# Side-chain variation in a minibinder against the rice SWI3C SWIRM domain

The target is the SWIRM domain of the SWI3C homolog from Oryza sativa subsp. japonica, a subunit of the SWI/SNF chromatin-remodelling complex. Its binding site is a largely helical surface on which nonpolar side chains lie among several arginines.

Target sequence: HVVPKHSDWFSPGIVHRLERQVVPQFFSGKSPGNTPEKYMLLRNKVIAKYLENPSKRLAFAECQGLVANTAELYDLSRIVRFLDTWGIINYLASGSVHRG

Starting design, a helical minibinder of 92 residues: SPEEEEILDLAFQIFVYIIALRILAELLREGKASKKKIKAAKEAIMFIHRKILRFILEIEIDKMREAAKKLFTDEELKLIEEAYRKVKREAQ

Computed backbone of the complex, before any changes:
């Protein structure tokens, strides 16, 4: 798993304090479906899916099957876009998404 | 839609950029942060800034606001729009 140097804090076994600031809905304690445990599992599923073919860009649309219902799609979108933005996924993948 | 996905990508890039700037400011204010942590925060900011610059000149603020309003709180969206204007002005 190749990541930029500024992402070397990342570990699949922990939830770093930085992640809480980016996806705070998982850490509020107010939503029964949004716990730190659920966040870590879903995050790691996204990364595992990316690692099946790390030369190809993984976008949110390709991850929608990782959740069972539309309420979870909002949470998934934030996770995928955060991982992409920080370079935890797609760092070595080809190109930007082109506008259609 | 593919166009909406690119617009949402930009909005999230700006949101994460704001958080990265906050992290750097906090590290600098505390005075006990290691030089390694400060360097990593600056490198993250520059990395994210390059992503924003790829599309910010092509995506208008009104379109970004409409696409993003369901994914962010009103407070978050205000911060994103403020940062959008600053970054776009500097890129022109």
């Amino acid at each position: 798993h190749v990541v930029p140097k500024h992402s070397d804090w990342f570990s699949p076994g922990i939830v770093h304090r930085l992640e809480r600031q980016v996806v705070p809905q998982f850490f509020s304690g107010k939503s029964p479906g949004n716990t730190p445990e659920k966040y870590m599992l879903l995050r790691n599923k996204v990364i595992a899916k990316y690692l099946e073919n790390p030369s190809k860009r993984l976008a949110f649309a390709e991850c929608q099957g990782l959740v069972a219902n539309t309420a979870e799609l909002y949470d998934l979108s934030r996770i995928v876009r955060f991982l992409d933005t920080w370079g935890i996924i797609n760092y070595l993948a080809s190109g930007s998404v082109h506008r259609g | 839609s593919p166009e909406e996905e690119e617009i949402l990508d930009l909005a999230f890039q700006i949101f994460v950029y704001i958080i990265a700037l906050r992290i750097l400011a906090e590290l600098l204010r505390e005075g006990k942060a290691s030089k390694k942590k400060i360097k990593a925060a600056k490198e993250a900011i520059m990395f994210i800034h390059r992503k924003i610059l790829r599309f910010i000149l092509e995506i208008e603020i009104d379109k970004m606001r409409e696409a993003a309003k369901k994914l962010f709180t009103d407070e978050e969206l205000k911060l994103i729009e403020e940062a959008y204007r600053k970054v776009k002005r500097e890129a022109q």

In the starting complex, the binder's first helix runs across target Leu18, Val22, Thr85 and Trp86, while its second helix meets target His6, Trp86 and Tyr91. Acidic binder residues pair with target Arg57, Arg78, Arg81 and Arg99. Nothing here is measured in a laboratory: the structures are predicted, and each effect is judged by computation.

(1) The first mutant has asparagine in place of Phe55, in the binder's second helix, and is predicted to bind more tightly. The phenylalanine only grazes target Val97, and the asparagine only grazes target Arg99, so contacts do not explain the gain. A small polar group may simply suit this position better than an aromatic ring with little to rest against. The mutation is carried forward.

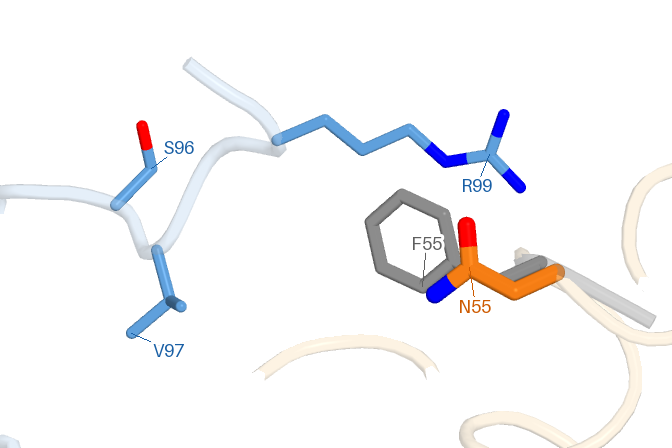
Asparagine (orange) in place of Phe55 (gray), with target Ser96, Val97 and Arg99 in blue. Only one of the repeated predictions is pictured each time, with dashes for its possible hydrogen bonds; the text follows the consensus of the predictions, so the two can differ.

(2) With aspartate in place of Glu5, isoleucine in place of Val16 and tyrosine in place of Phe47, the modelled interaction is essentially unchanged. In the first helix, Asp5 keeps the salt bridge to target Arg81, and Ile16 reaches target Val22 and Phe82 as well as Thr85 and Trp86. In the second, Tyr47 retains target His6, Gly87 and Tyr91 but loses Trp86. Gains and losses may offset one another, and none of the mutations is kept.

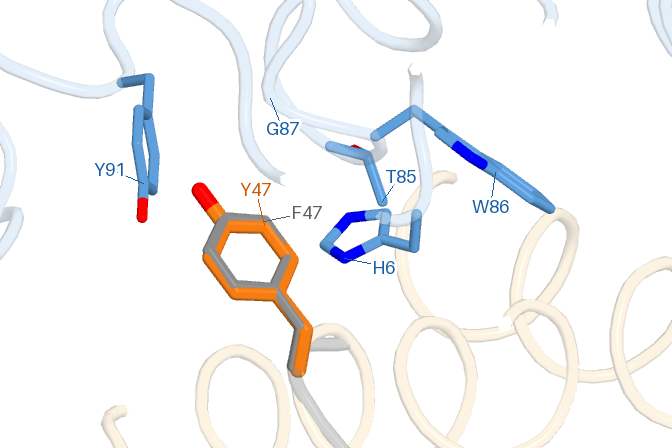
Tyrosine in place of Phe47, with target His6, Thr85, Trp86, Gly87 and Tyr91.

(3) Asparagine in place of Ala40, in the second helix, is expected neither to help nor to hurt. Both side chains lie against target His6, so the added amide appears to find no useful new partner. Alanine stays.

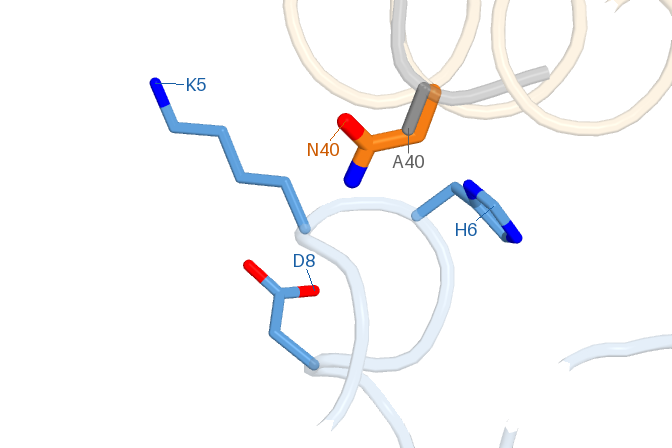
Asparagine in place of Ala40, with target Lys5, His6 and Asp8.

(4) This mutant combines alanine in place of Glu6, serine in place of Val16 and tyrosine in place of His49, and the modelled interaction gets stronger. In the first helix, Ala6 gives up the glutamate's contact with target Arg99. Ser16 merely brushes target Val22, Thr85 and Trp86, whereas valine rests against the last two. Position 49, in the second helix, has no lasting target contact in either form. Elsewhere, binder Glu43 and Leu71 gain packing against target His6 and Arg78, respectively, while binder Gln13 leaves target Thr85. These shifts offer no clear explanation, and no single mutation can be credited. All three enter the best design so far.

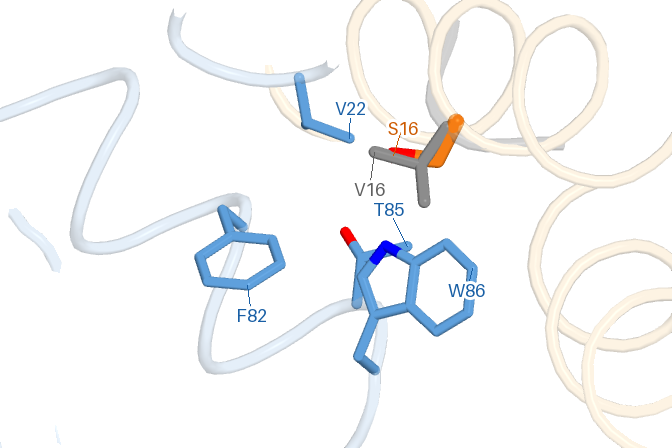
Serine in place of Val16, with target Val22, Phe82, Thr85 and Trp86.

(5) Tyrosine in place of Ile23, arginine in place of Ala40 and leucine in place of Arg65 together leave predicted binding about the same. On the first helix, Ile23 meets only target Leu18, while the larger tyrosine also covers His16 and Arg17. Binder Arg40 forms a salt bridge with target Asp8 but approaches the positive charge of target Lys5, which may cancel the benefit. Position 65, in the third helix, stays out of contact. The mutant is set aside.

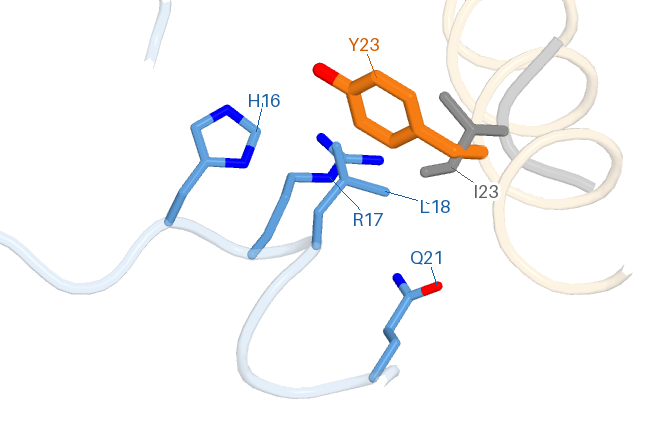
Tyrosine in place of Ile23, with target His16, Arg17, Leu18 and Gln21.

(6) The combination of methionine in place of Phe12, lysine in place of Leu21, tyrosine in place of Ile23 and arginine in place of Ala40 is predicted to improve binding. Met12, in the first helix, meets the same target residues as phenylalanine (Val22, Arg78, Arg81 and Phe82), although its flexible chain may fit them more easily. Position 21, on the same helix, engages the target in neither form. Tyr23 again spreads across target His16, Arg17 and Leu18, and Arg40 lies against target Lys5 and His6. Because these last two mutations also occur in the neutral fifth mutant, Met12 or Lys21 is a likelier source of the gain, though neither is tested alone. All four are carried forward.

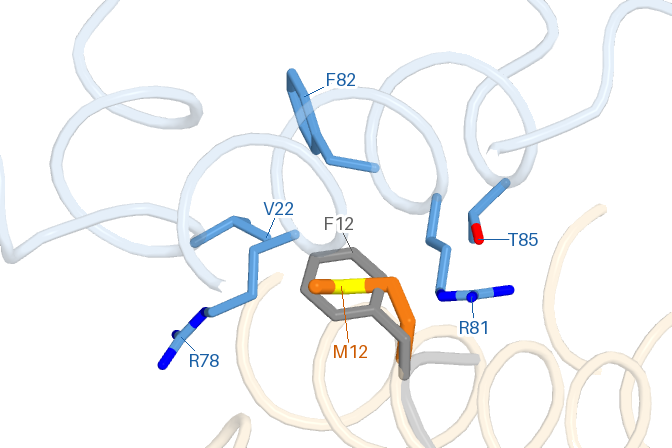
Methionine in place of Phe12, with target Val22, Arg78, Arg81, Phe82 and Thr85.

(7) With valine in place of Tyr23, the design is predicted to bind about as tightly as before. Valine only skims target Leu18 and Gln21, and the salt bridge between binder Glu30 and target Arg17 disappears. The tyrosine's broad contact therefore seems to contribute little, but valine offers no advantage and is not adopted.

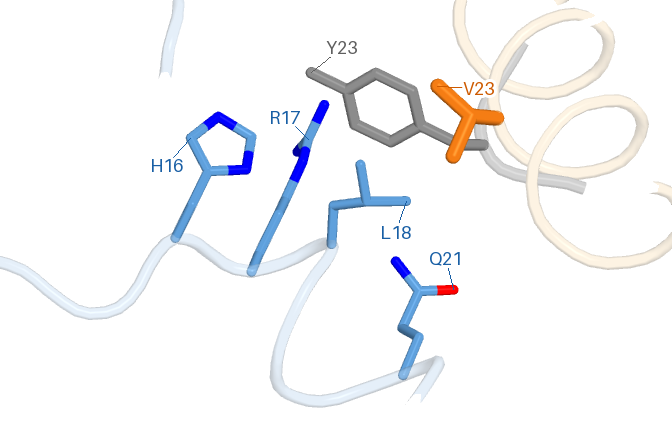
Valine in place of Tyr23, with target His16, Arg17, Leu18 and Gln21.

(8) Asparagine in place of Arg40 makes no appreciable difference to the modelled interaction. The neutral amide still touches target Lys5 and His6, and it removes the positive charge beside that lysine. Any repulsion from the arginine thus appears small or compensated, and Arg40 remains.

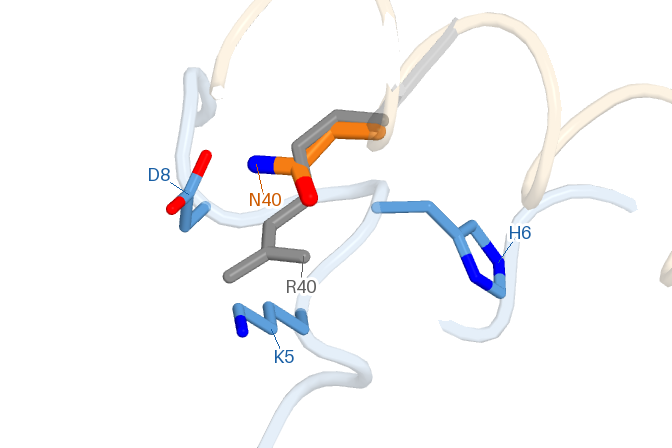
Asparagine in place of Arg40, with target Lys5, His6 and Asp8.

(9) Leucine in place of Ile61, in the third helix, is expected to be neutral. Neither isomer makes sustained contact with the target. New contacts elsewhere, involving target His98 and Gly100 at the end of the chain, bring no evident benefit, and isoleucine is retained.

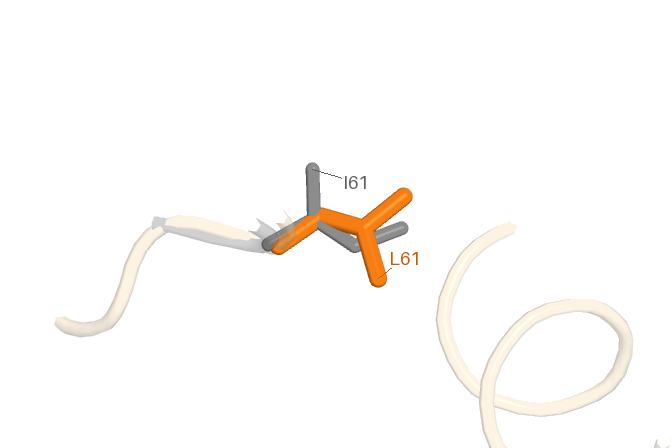
Leucine in place of Ile61, with no target residue near enough to be drawn.

(10) The next mutant carries lysine in place of Leu53, aspartate in place of Glu58 and aspartate in place of Glu60, and its predicted binding is little changed. These positions, in the second helix and the following loop, are outside the interface before and after mutation, which plausibly accounts for the result. The best design so far stands.

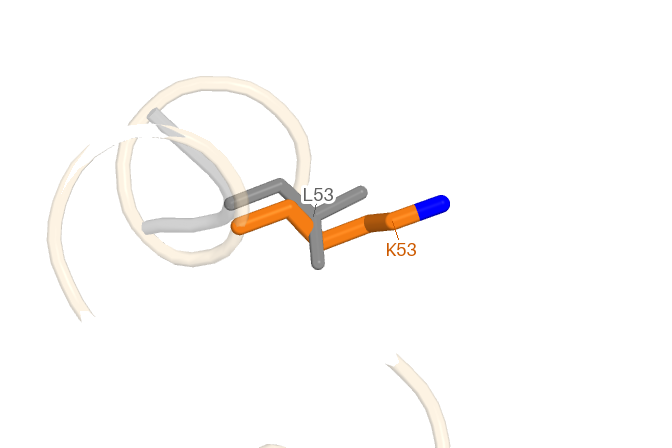
Lysine in place of Leu53, with no target residue near enough to be drawn.

(11) With tyrosine in place of Lys51, in the second helix, the modelled interaction holds level. Both residues lean on target Thr85, suggesting that the lysine's hydrocarbon stem serves as well as a ring. Binder Arg40 gains a salt bridge to target Asp8, while binder Phe47 loses touch with target Gly87. Lysine is kept.

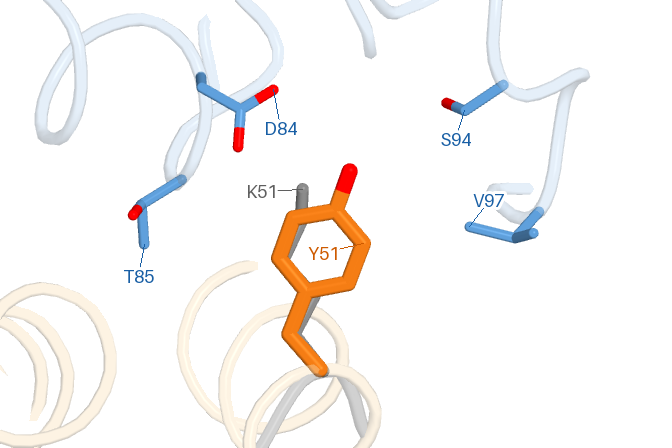
Tyrosine in place of Lys51, with target Asp84, Thr85, Ser94 and Val97.

(12) Tyrosine in place of Phe15, in the first helix, is predicted neither to improve nor to impair binding. Either ring sits against target Val22, whose nonpolar side chain offers a hydroxyl no hydrogen bond. Binder Arg54 gains backbone hydrogen bonds with target His98 and Arg99, to no apparent effect. Phenylalanine stays.

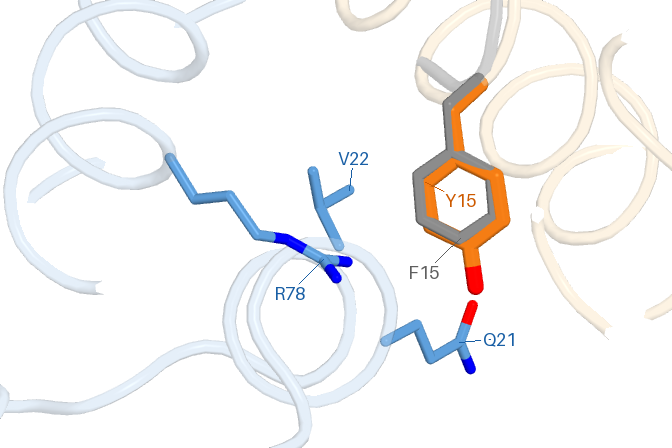
Tyrosine in place of Phe15, with target Gln21, Val22 and Arg78.

(13) A mutant with tryptophan in place of Glu5, histidine in place of Glu26, tyrosine in place of Arg40 and tyrosine in place of Lys70 is predicted to bind much like the best design so far. In the first helix, Trp5 trades the salt bridge to target Arg81 for contact with target Ala61. His26 touches target Arg17 but lacks the glutamate's salt bridge to it and hydrogen bond to target Gln21. Tyr40 still meets target Lys5 and His6, and Tyr70, in the third helix, still meets target Tyr74. The lost salt bridges may be dispensable, or aromatic packing may compensate for them. None of the mutations is retained.

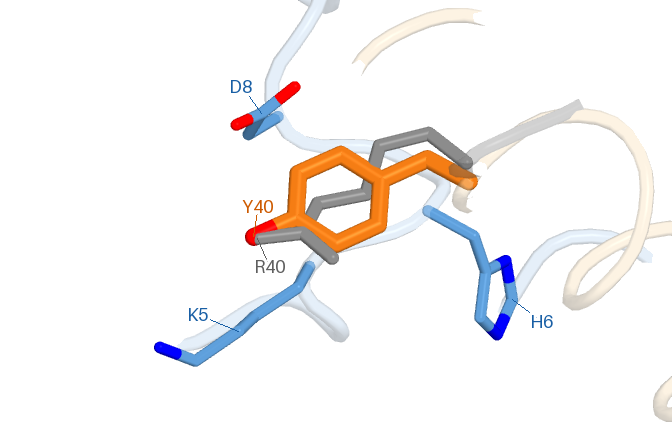
Tyrosine in place of Arg40, with target Lys5, His6 and Asp8.

(14) Alanine in place of Ile7, tyrosine in place of Phe15, glutamate in place of Asp74 and glutamate in place of Leu79 are together expected to have little effect. Tyr15 again preserves the contact with target Val22. Binder position 7, in the first helix, and positions 74 and 79, in the fourth, have no persistent target partner either way. This mutant is also set aside.

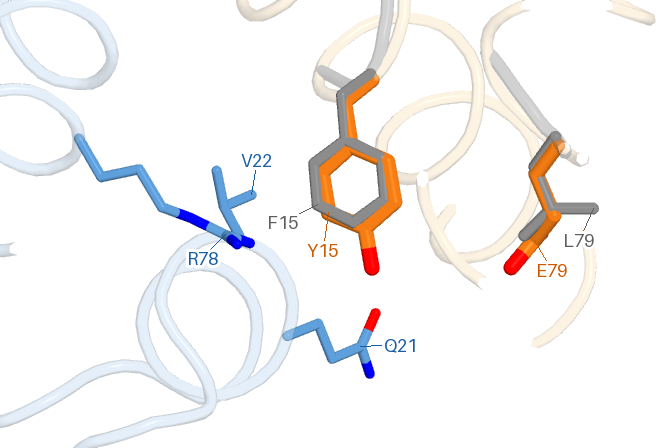
Tyrosine in place of Phe15 and glutamate in place of Leu79, with target Gln21, Val22 and Arg78.

(15) Alanine in place of Arg40 leaves the modelled interaction about as strong as before. The methyl group scarcely reaches target Lys5 and His6, so the like-charge pairing and most of the packing are lost together. This reversion suggests that arginine is not needed for the gain in the sixth mutant. It brings no improvement, however, and Arg40 stays.

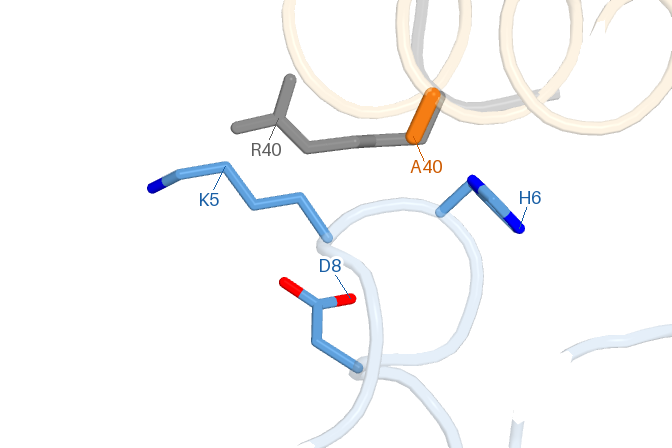
Alanine in place of Arg40, with target Lys5, His6 and Asp8.

The best design overall is the sixth mutant, which differs from the start by Ala6, Met12, Ser16, Lys21, Tyr23, Arg40, Tyr49 and Asn55. It is predicted to bind far more tightly than the starting design, and its interface is modelled with confidence.

Final sequence: SPEEEAILDLAMQIFSYIIAKRYLAELLREGKASKKKIKRAKEAIMFIYRKILRNILEIEIDKMREAAKKLFTDEELKLIEEAYRKVKREAQ

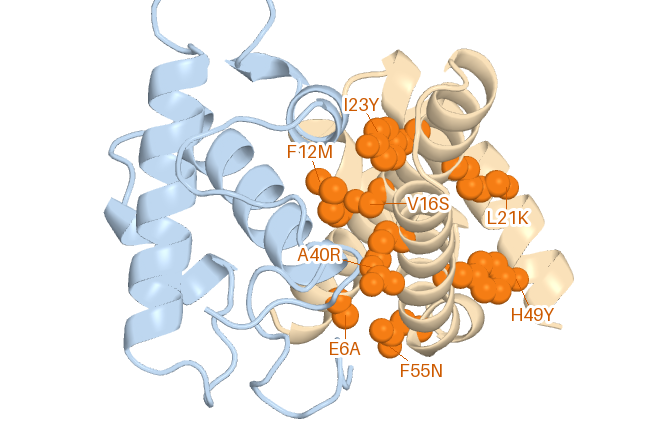
The whole final complex, with the target in pale blue, the binder in pale orange and the side chains that differ from the start as orange spheres.

The predictions favor a binder with a largely nonpolar centre flanked by acidic residues. Binder Met12, Phe15 and Ile19 cover target Val22, while target Trp86 is met by small side chains at binder positions 16, 20 and 44 and larger hydrophobic ones at 47 and 48. Binder Leu71 and Phe72 rest against target Arg78. Around this centre, binder Glu5 and Asp9 pair with target Arg81, Asp9 also with target Arg57, Glu76 with target Arg78, and Glu26 and Glu30 with target Arg17. Many of these positions are never varied, so their importance is inferred from the structure, and the charges at 5 and 26 prove replaceable in one combination.

The predicted gains come with asparagine rather than phenylalanine at binder position 55, and with two sets whose members are not tested singly: Ala6, Ser16 and Tyr49; and Met12 and Lys21, accompanied by Tyr23 and Arg40. Positions 23 and 40 accept both small and large side chains. No mutant is predicted to bind clearly more weakly, so no side chain is ruled out. What the predictions discourage is adding bulk or contacts for their own sake, since a longer reach toward target Lys5, His6 and Arg17, or toward the end of the target chain, does not by itself strengthen the modelled interaction.